Biochemist: The target is a rhodanese-like domain-containing protein from Flavobacteriales, possibly just one domain of it: MKQITPQELKAKIDNKEDFELIDVREIYEYEDYNINGKHIPLGEVMNNLDKIDTSKPVIFCCNSGKKSRAITIAVTKKLNSDNIYSLVGGVTNYYTEIEA

The starting design is an 85-residue minibinder: QLTVQQFNNLAEIIIALIDEELDQGEDEPPSLNDLYDIFDVPPNPPPPEPPPDDPNVLSPSEIYRRILRFREELRREWRRRKRAQ

Here is the predicted structure of the unmutated complex.
């Protein structure tokens, strides 16, 4: 299972790289704060695999990184893709290390 | 609030996590609290409630009952796979 750090994600954003960030949190969490990812609640990801374009890096995020690690494992196996990552420390860690 | 479909999707994610943890030599399956976290439910179940009108939506008590049943299935499968390694 692959992971990406907040610093690496920040670099991808700054360099205008082509990637897909998917936030798997609940809608009220996403609306409170997010880093402009696509929003697919965790319980809906497996029904929405057609919305995930693995031709470019796909990065899952949640609050702490625990749920995004699980979904990264599941989708990697389901799609047989080596281009899927979990954001280490979730959006919480991204906020504290990058934006705070 | 969860539908049956959403419950089954979350269960599939947990099964994939368990496969990975077994491959990495983990000695313990996910805890009940890990399951509550993934299913986004508090650790203490609420009092019983009337079932929702929509048959595809799970009542809170039905979610907890399904989680406990799923955990027992995971524990059996974990032991079976540990022996096969």
């Amino acid at each position: 299972m692959k992971q990406i750090t907040p610093q690496e994600l920040k670099a991808k954003i700054d360099n205008k790289e082509d990637f897909e960030l998917i936030d798997v949190r609940e809608i009220y969490e996403y609306e409170d704060y997010n880093i402009n990812g696509k929003h697919i609640p965790l319980g809906e990801v497996m029904n929405n695999l057609d919305k995930i374009d693995t031709s470019k890096p796909v990065i899952f995020c949640c609050n702490s990184g625990k749920k995004s690690r699980a979904i990264t494992i599941a989708v990697t196996k389901k799609l047989n893709s080596d281009n899927i990552y979990s954001l280490v420390g979730g959006v919480t860690n991204y906020y504290t290390e990058i934006e705070a | 609030q969860l539908t049956v479909q959403q419950f089954n999707n979350l269960a599939e994610i947990i099964i994939a996590l368990i496969d990975e943890e077994l491959d990495q030599g983990e000695d313990e399956p996910p805890s009940l609290n890990d399951l509550y976290d993934i299913f986004d439910v508090p650790p203490n179940p609420p009092p019983p409630e009337p079932p929702p009108d929509d048959p595809n939506v799970l009542s809170p008590s039905e979610i907890y009952r399904r989680i406990l049943r799923f955990r027992e299935e995971l524990r059996r499968e974990w032991r079976r796979r540990k022996r096969a390694q």

Where do they meet?

Structural biologist: Every structure and binding outcome here is a computed prediction, with nothing measured. The binder's first helix lies across a largely nonpolar patch formed by the target's loop residues Leu42, Gly43 and Met46 and its helical residues Ala70, Ile71, Ile73 and Ala74. At the edges, binder Gln5 and Asn9 hydrogen-bond to target Asn47, and the binder's second helix reaches target Lys67.

Biochemist: I'll compare each mutant with the working design, the best so far, which for now is the starting sequence. Binder Ile13 rests against target Leu42, Met46, Ala70, Ile71 and Ala74. Does p.Ile13Leu reduce binding?

Structural biologist: Yes, predicted binding drops sharply. Leucine loses both alanines. Binder Asn9 also loses its contacts with target Met46 and Asn47, and binder Glu12 its salt bridge to target Lys78. Leucine is the same size as isoleucine but branches farther from the backbone, so this pocket probably selects for shape.

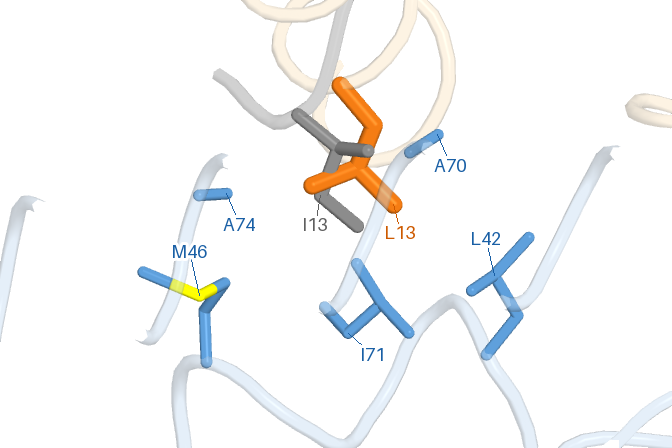
Binder p.Ile13Leu beside target Leu42, Met46, Ala70, Ile71 and Ala74, with the old side chain gray, the new one orange and target residues blue. In every panel, a dashed line is a polar contact in that particular model; the discussion ignores those that don't recur across predictions.

Biochemist: Binder Gln6 only grazes target Gly43 and Glu44. Evaluate the effect of p.Gln6Leu on affinity.

Structural biologist: Predicted affinity decreases. Leucine does settle against target Gly43, but a polar side chain probably suits this edge better, next to the charged Glu44. We keep glutamine.

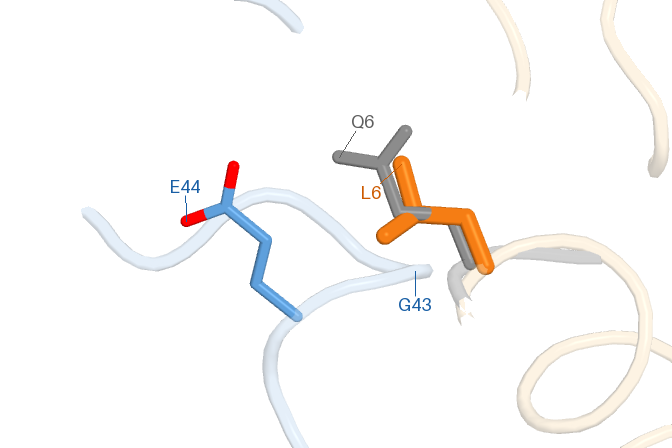
Binder p.Gln6Leu beside target Gly43 and Glu44.

Biochemist: Binder Glu20 lies against target Ile73. What happens to binding with p.Glu20Tyr?

Structural biologist: It is predicted to improve. Tyrosine keeps the Ile73 contact, reaches target Met1 and hydrogen-bonds to that residue's backbone. An aromatic ring probably covers these two nonpolar side chains better than a carboxylate can. This mutant becomes the working design.

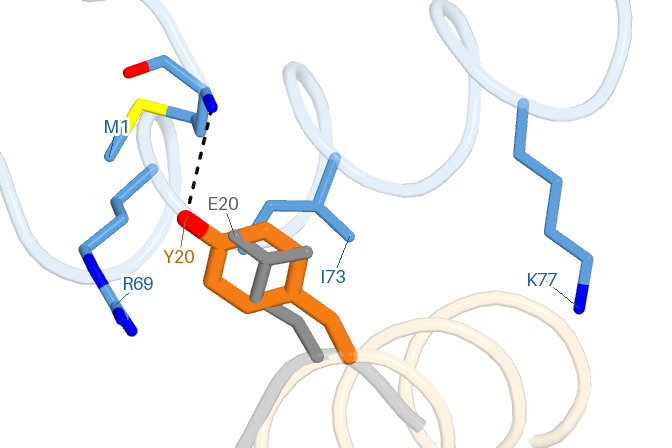
Binder p.Glu20Tyr with target Met1, Arg69, Ile73 and Lys77.

Biochemist: Binder Glu21 forms a salt bridge with target Arg69. Suppose we introduce p.Glu21Asp?

Structural biologist: Predicted binding stays put. The shorter acid still pairs with Arg69, so either length seems to serve, and binder Leu17 now leans on target Ala70. With no clear gain, Glu21 stays.

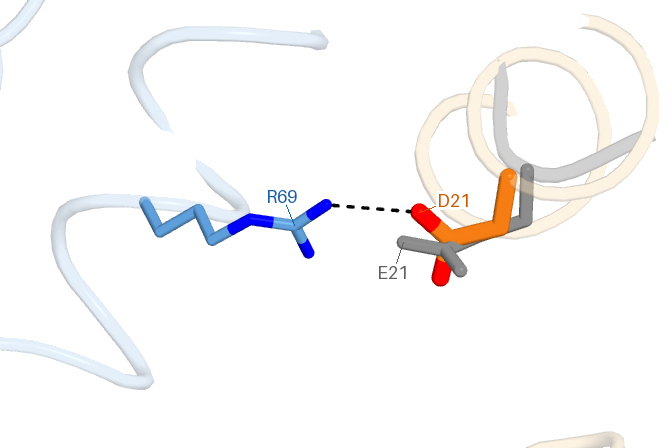
Binder p.Glu21Asp beside target Arg69.

Biochemist: Binder Tyr20 has its contacts with target Met1 and Ile73, plus that hydrogen bond. Does p.Tyr20Met reduce binding?

Structural biologist: Yes, the predicted loss is large. Methionine touches both residues but makes no hydrogen bond. Binder Leu17 gains target Ala70, while binder Glu12 loses the contact it has with target Met46 in the working design. Nonpolar character alone seems insufficient here: a flexible chain offers neither tyrosine's rigid face nor its hydroxyl.

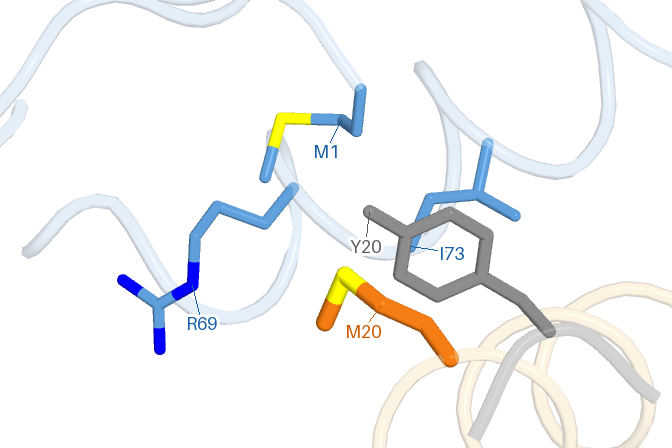
Binder p.Tyr20Met with target Met1, Arg69 and Ile73.

Biochemist: Binder Ile14 has no consistent contact with the target. How does p.Ile14Thr affect affinity?

Structural biologist: There is no discernible effect on predicted affinity, and Ile14 stays. Threonine makes no lasting contact either. The hydrogen bond from binder Tyr20 to target Met1 disappears without evident cost, which suggests that this bond alone doesn't explain tyrosine's advantage.

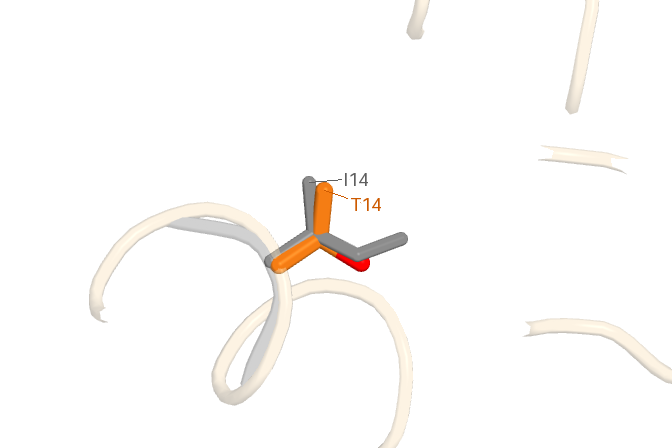
Binder p.Ile14Thr, with no target residue near enough to draw.

Biochemist: Binder Ile13 fills the nonpolar patch, while binder Leu17 just brushes target Arg69, Ala70 and Ile73. What happens with p.Ile13Trp + p.Leu17Val?

Structural biologist: Predicted binding gets much weaker, and the binder can't be placed reliably enough to describe new contacts. Tryptophan is plausibly too bulky for a pocket sensitive even to leucine, but the two mutations can't be separated here.

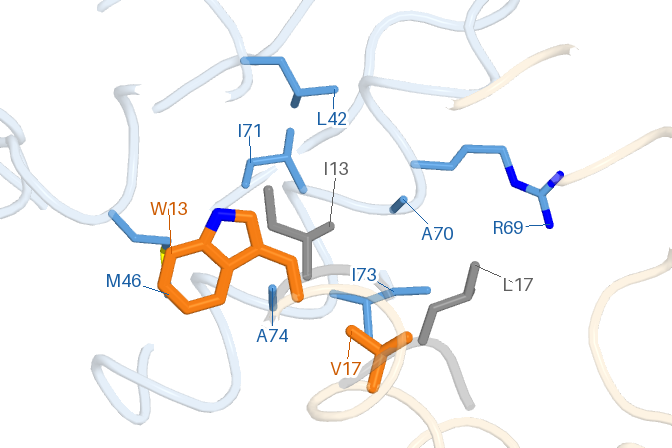
Binder p.Ile13Trp + p.Leu17Val with target Leu42, Met46, Arg69, Ala70, Ile71, Ile73 and Ala74.

Biochemist: Back to binder Tyr20, which spans target Met1 and Ile73. Say we introduce p.Tyr20Ser?

Structural biologist: Binding is predicted to fall steeply. Serine touches only Ile73. As with methionine, binder Leu17 gains target Ala70 and binder Glu12 loses target Met46. A hydroxyl on so short a side chain apparently can't reach Met1 or replace the ring's surface, so tyrosine stays.

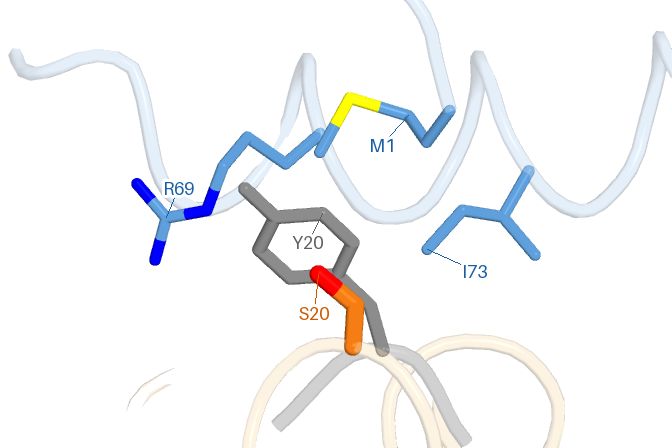
Binder p.Tyr20Ser with target Met1, Arg69 and Ile73, the old binder superposed on the new pose.

Biochemist: In the second helix, binder Ile38 lightly touches target Leu42 and Lys67. Does p.Ile38Met reduce binding?

Structural biologist: No, predicted binding holds. Methionine skims the same residues and target Ala70 as well. Such loose contact probably demands no particular shape. The working design is unchanged.

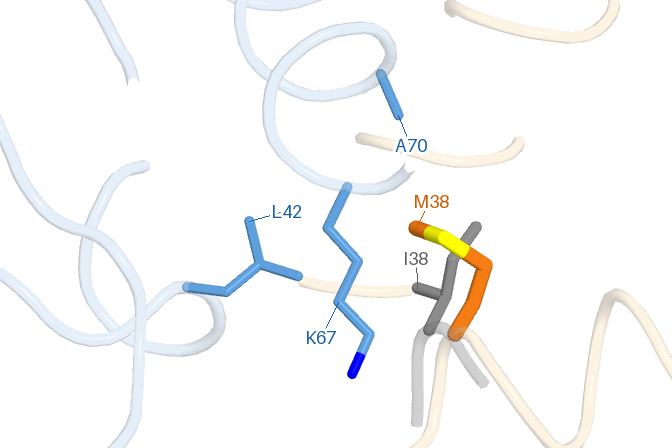
Binder p.Ile38Met with target Leu42, Lys67 and Ala70.

Biochemist: From that same isoleucine, near target Leu42 and Lys67, evaluate p.Ile38Asp.

Structural biologist: Predicted affinity decreases. Aspartate holds no stable contact, and its neighbors shift. Binder Leu35 meets target Lys66 and binder Tyr36 meets target Leu42, while binder Asp37 loses a backbone hydrogen bond with target Lys67 and binder Asp40 leaves target Glu26. A charge beside Leu42 may be unfavorable enough to reposition this helix.

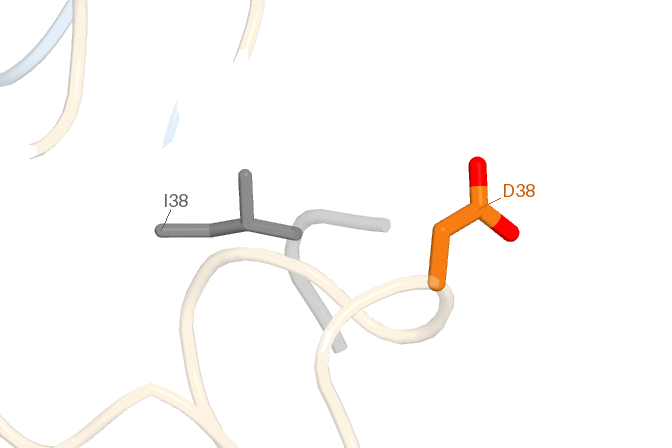
Binder p.Ile38Asp, the old binder superposed on the new pose, with no target residue near enough to draw.

Biochemist: Binder Leu17 has only glancing contact with target Arg69, Ala70 and Ile73. What happens if we go with p.Leu17Lys?

Structural biologist: Very little; predicted binding is roughly unchanged, and we keep leucine. Lysine lies against Ala70, presumably through its hydrocarbon stem. The salt bridge between binder Glu21 and target Arg69 is lost, so that pair seems dispensable.

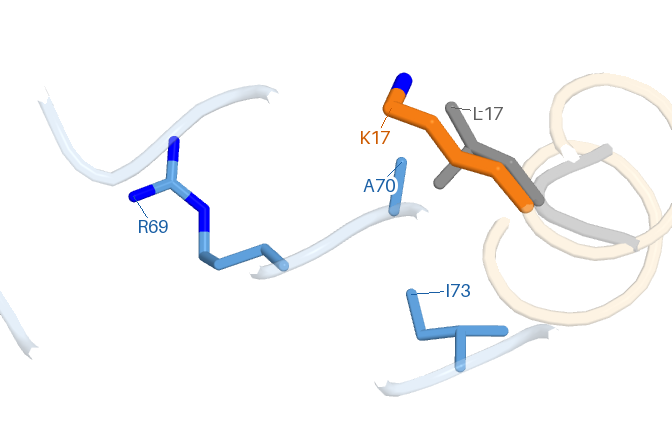
Binder p.Leu17Lys with target Arg69, Ala70 and Ile73.

Biochemist: Binder Leu17 and Ile38 both touch lightly, one around target Ala70, the other at target Leu42 and Lys67. Suppose we introduce p.Leu17Pro + p.Ile38Thr?

Structural biologist: Predicted binding stays about level. Proline contacts Ala70, and threonine grazes the same residues as isoleucine. Binder Asp40 gains contact with target Glu26 and a hydrogen bond to target Tyr28. Meanwhile binder Glu12, Ile13 and Asp19 lose target Met46, Ala74 and Lys77, respectively. Gains may offset losses, though proline usually strains a helix. Neither mutation is kept.

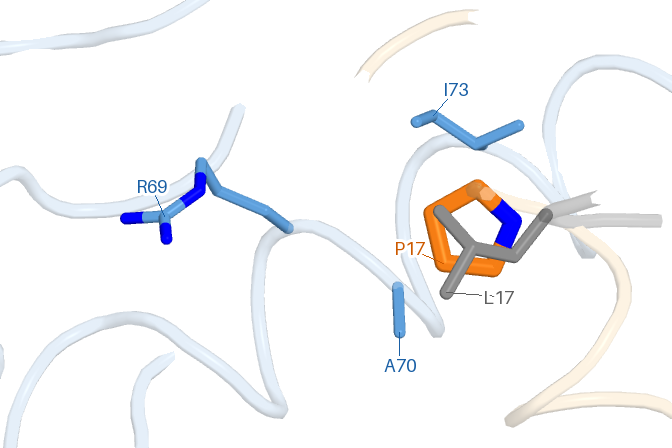
The binder's p.Leu17Pro mutation with target Arg69, Ala70 and Ile73.

Biochemist: Binder Glu12 rests on target Met46 and pairs with target Lys78. Does p.Glu12Pro reduce binding?

Structural biologist: Yes, heavily, in the prediction. Proline keeps neither contact. Binder Asn9 also loses target Met46, and binder Asp37 its backbone hydrogen bond with target Lys67. The likely causes are the missing charge and a distorted helix right beside binder Ile13.

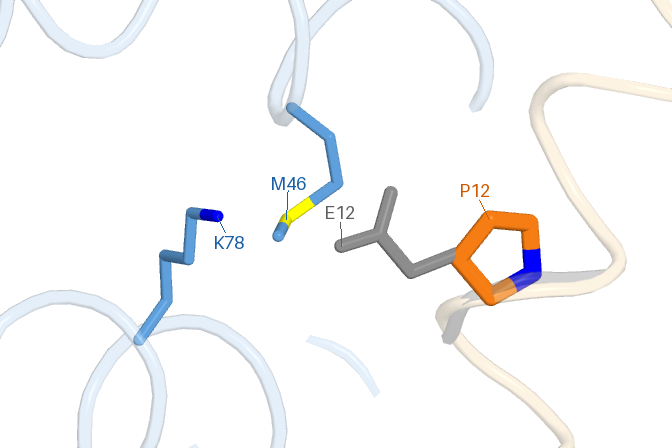
Binder p.Glu12Pro with target Met46 and Lys78.

Biochemist: Binder Asp37 makes that backbone hydrogen bond with target Lys67. Evaluate p.Asp37Asn.

Structural biologist: No clear change in affinity is predicted. Asparagine merely brushes target Lys66 and Lys67, so neither the bond nor the negative charge appears essential. Asp37 stays.

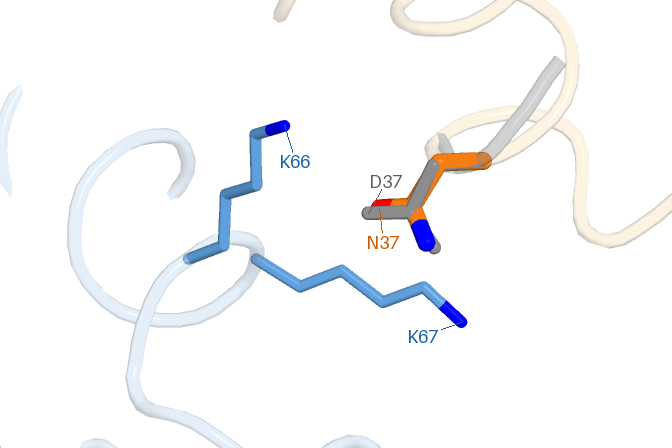
Binder p.Asp37Asn with target Lys66 and Lys67.

Biochemist: Neither Ile18 in the binder's first helix nor Arg71 in its third touches the target consistently. What happens with p.Ile18Phe + p.Arg71His?

Structural biologist: Predicted binding improves, and this becomes the working design. Neither new residue has a stable target contact, so the contacts don't explain the gain. An effect on the binder's own fold is possible, and neither mutation can be credited alone.

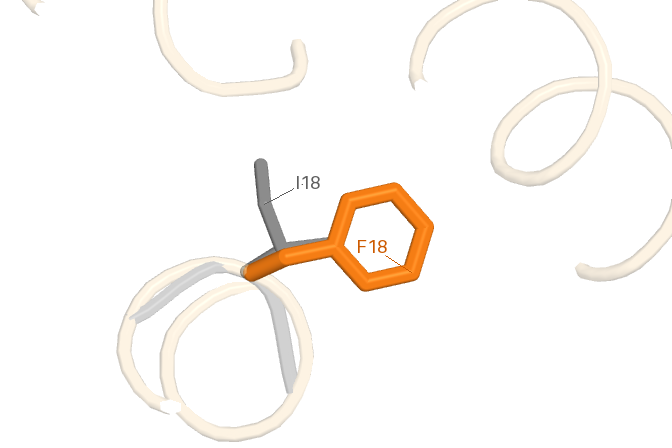
The binder's p.Ile18Phe mutation, with no target residue near enough to draw.

Biochemist: In this background, binder Glu21 still pairs with target Arg69. What if we introduce p.Glu21Asp here?

Structural biologist: Predicted binding again stays put. Aspartate preserves the salt bridge, probably because the flexible arginine can meet either acid. We keep glutamate.

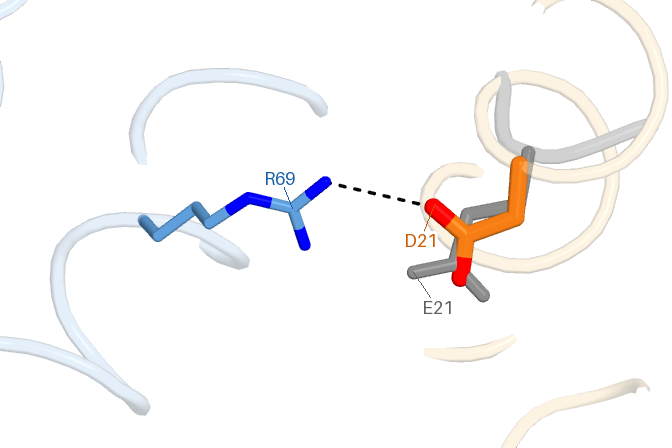
Binder p.Glu21Asp in the updated working design, beside target Arg69.

Biochemist: Binder Glu12 engages target Met46 and Lys78, and binder Leu17 skims target Arg69, Ala70 and Ile73. Does p.Glu12Ile + p.Leu17Tyr reduce binding?

Structural biologist: Yes, predicted binding is weaker. Isoleucine hardly reaches Met46 and can't form the salt bridge, while tyrosine rests on Ala70. Position 17 has tolerated other residues, so I suspect the loss of Glu12, although this pair doesn't isolate it.

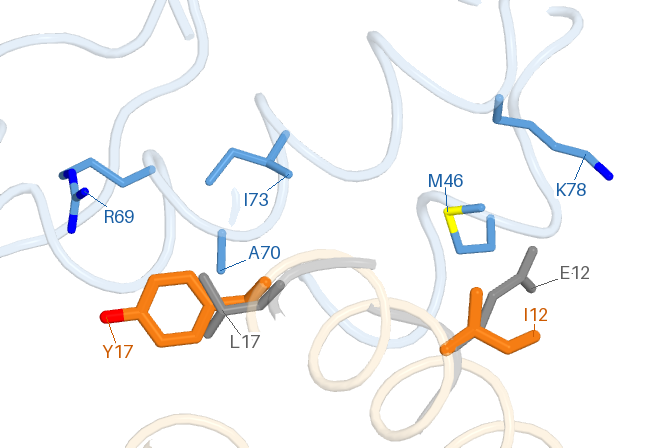
Binder p.Glu12Ile + p.Leu17Tyr with target Met46, Arg69, Ala70, Ile73 and Lys78.

Biochemist: Binder Asp37 now only grazes target Lys66 and Lys67. Binder Asp40 pairs with Lys67 but sits near the like charge of target Glu26. Evaluate p.Asp37Ser + p.Asp40Gly.

Structural biologist: Predicted affinity is essentially the same. Serine brushes Lys67, and glycine has no lasting contact. Removing Asp40 takes away both an attraction and a repulsion, which may cancel. Neither mutation is carried forward.

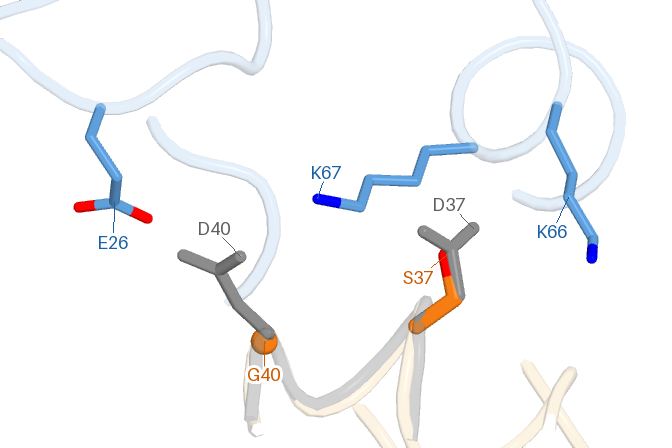
Binder p.Asp37Ser + p.Asp40Gly with target Glu26, Lys66 and Lys67.

Biochemist: Binder Ile13 sits among target Leu42, Met46, Ala70, Ile71 and Ala74, and binder Ala16 also touches Ala74. What happens with p.Ile13Lys + p.Ala16Met?

Structural biologist: Predicted binding becomes far weaker, with no trustworthy arrangement of the complex. Lysine would bury a charge in a nonpolar pocket, and methionine may crowd Ala74. Either or both could be responsible.

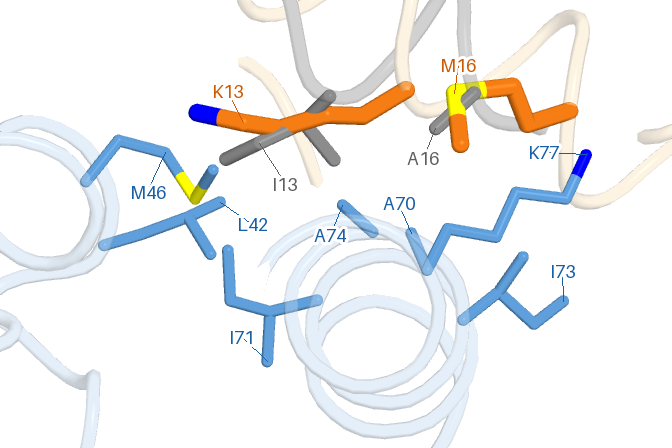
Binder p.Ile13Lys + p.Ala16Met with target Leu42, Met46, Ala70, Ile71, Ile73, Ala74 and Lys77.

Biochemist: Which design comes out best overall?

Structural biologist: The one carrying p.Ile18Phe + p.Glu20Tyr + p.Arg71His. It is predicted to bind far better than the start, and its interface is modelled with confidence.

Its sequence is: QLTVQQFNNLAEIIIALFDYELDQGEDEPPSLNDLYDIFDVPPNPPPPEPPPDDPNVLSPSEIYRRILRFHEELRREWRRRKRAQ

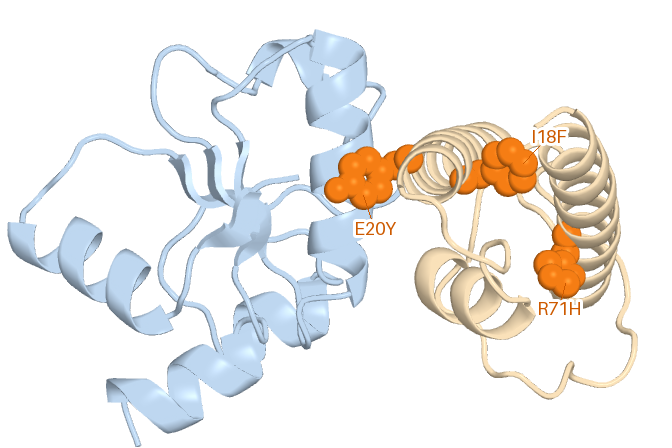
The whole final complex, with the target pale blue, the binder pale orange and side chains that differ from the start as orange spheres.

Biochemist: So what does this target want from a binder?

Structural biologist: The predictions favor a first helix that fits the nonpolar patch closely. At its center they favor isoleucine at binder position 13, against target Leu42, Met46, Ala70, Ile71 and Ala74, with Leu10 and the small Ala16 alongside. At position 20 they favor tyrosine, spanning target Met1 and Ile73.

Around that core, they favor glutamate at binder position 12, reaching target Met46 and Lys78, and polar glutamine at 6, which hydrogen-bonds to target Glu44 in the final model. Binder Asn9 bonds to target Gly43 and Asn47, though it was never varied. Binder Asp19, Glu21, Asp34 and Asp40 pair with target Lys77, Arg69, Lys66 and Lys67, respectively, but these outer salt bridges look less decisive. Binder positions 14, 17, 21, 37 and 40 tolerate some change, and Phe18 with His71 helps for reasons the contacts don't reveal.

The predictions argue against reshaping position 13, even to leucine, and probably against bulk or charge there. They also disfavor leucine at 6, proline at 12, aspartate at 38, and giving up the tyrosine ring at 20.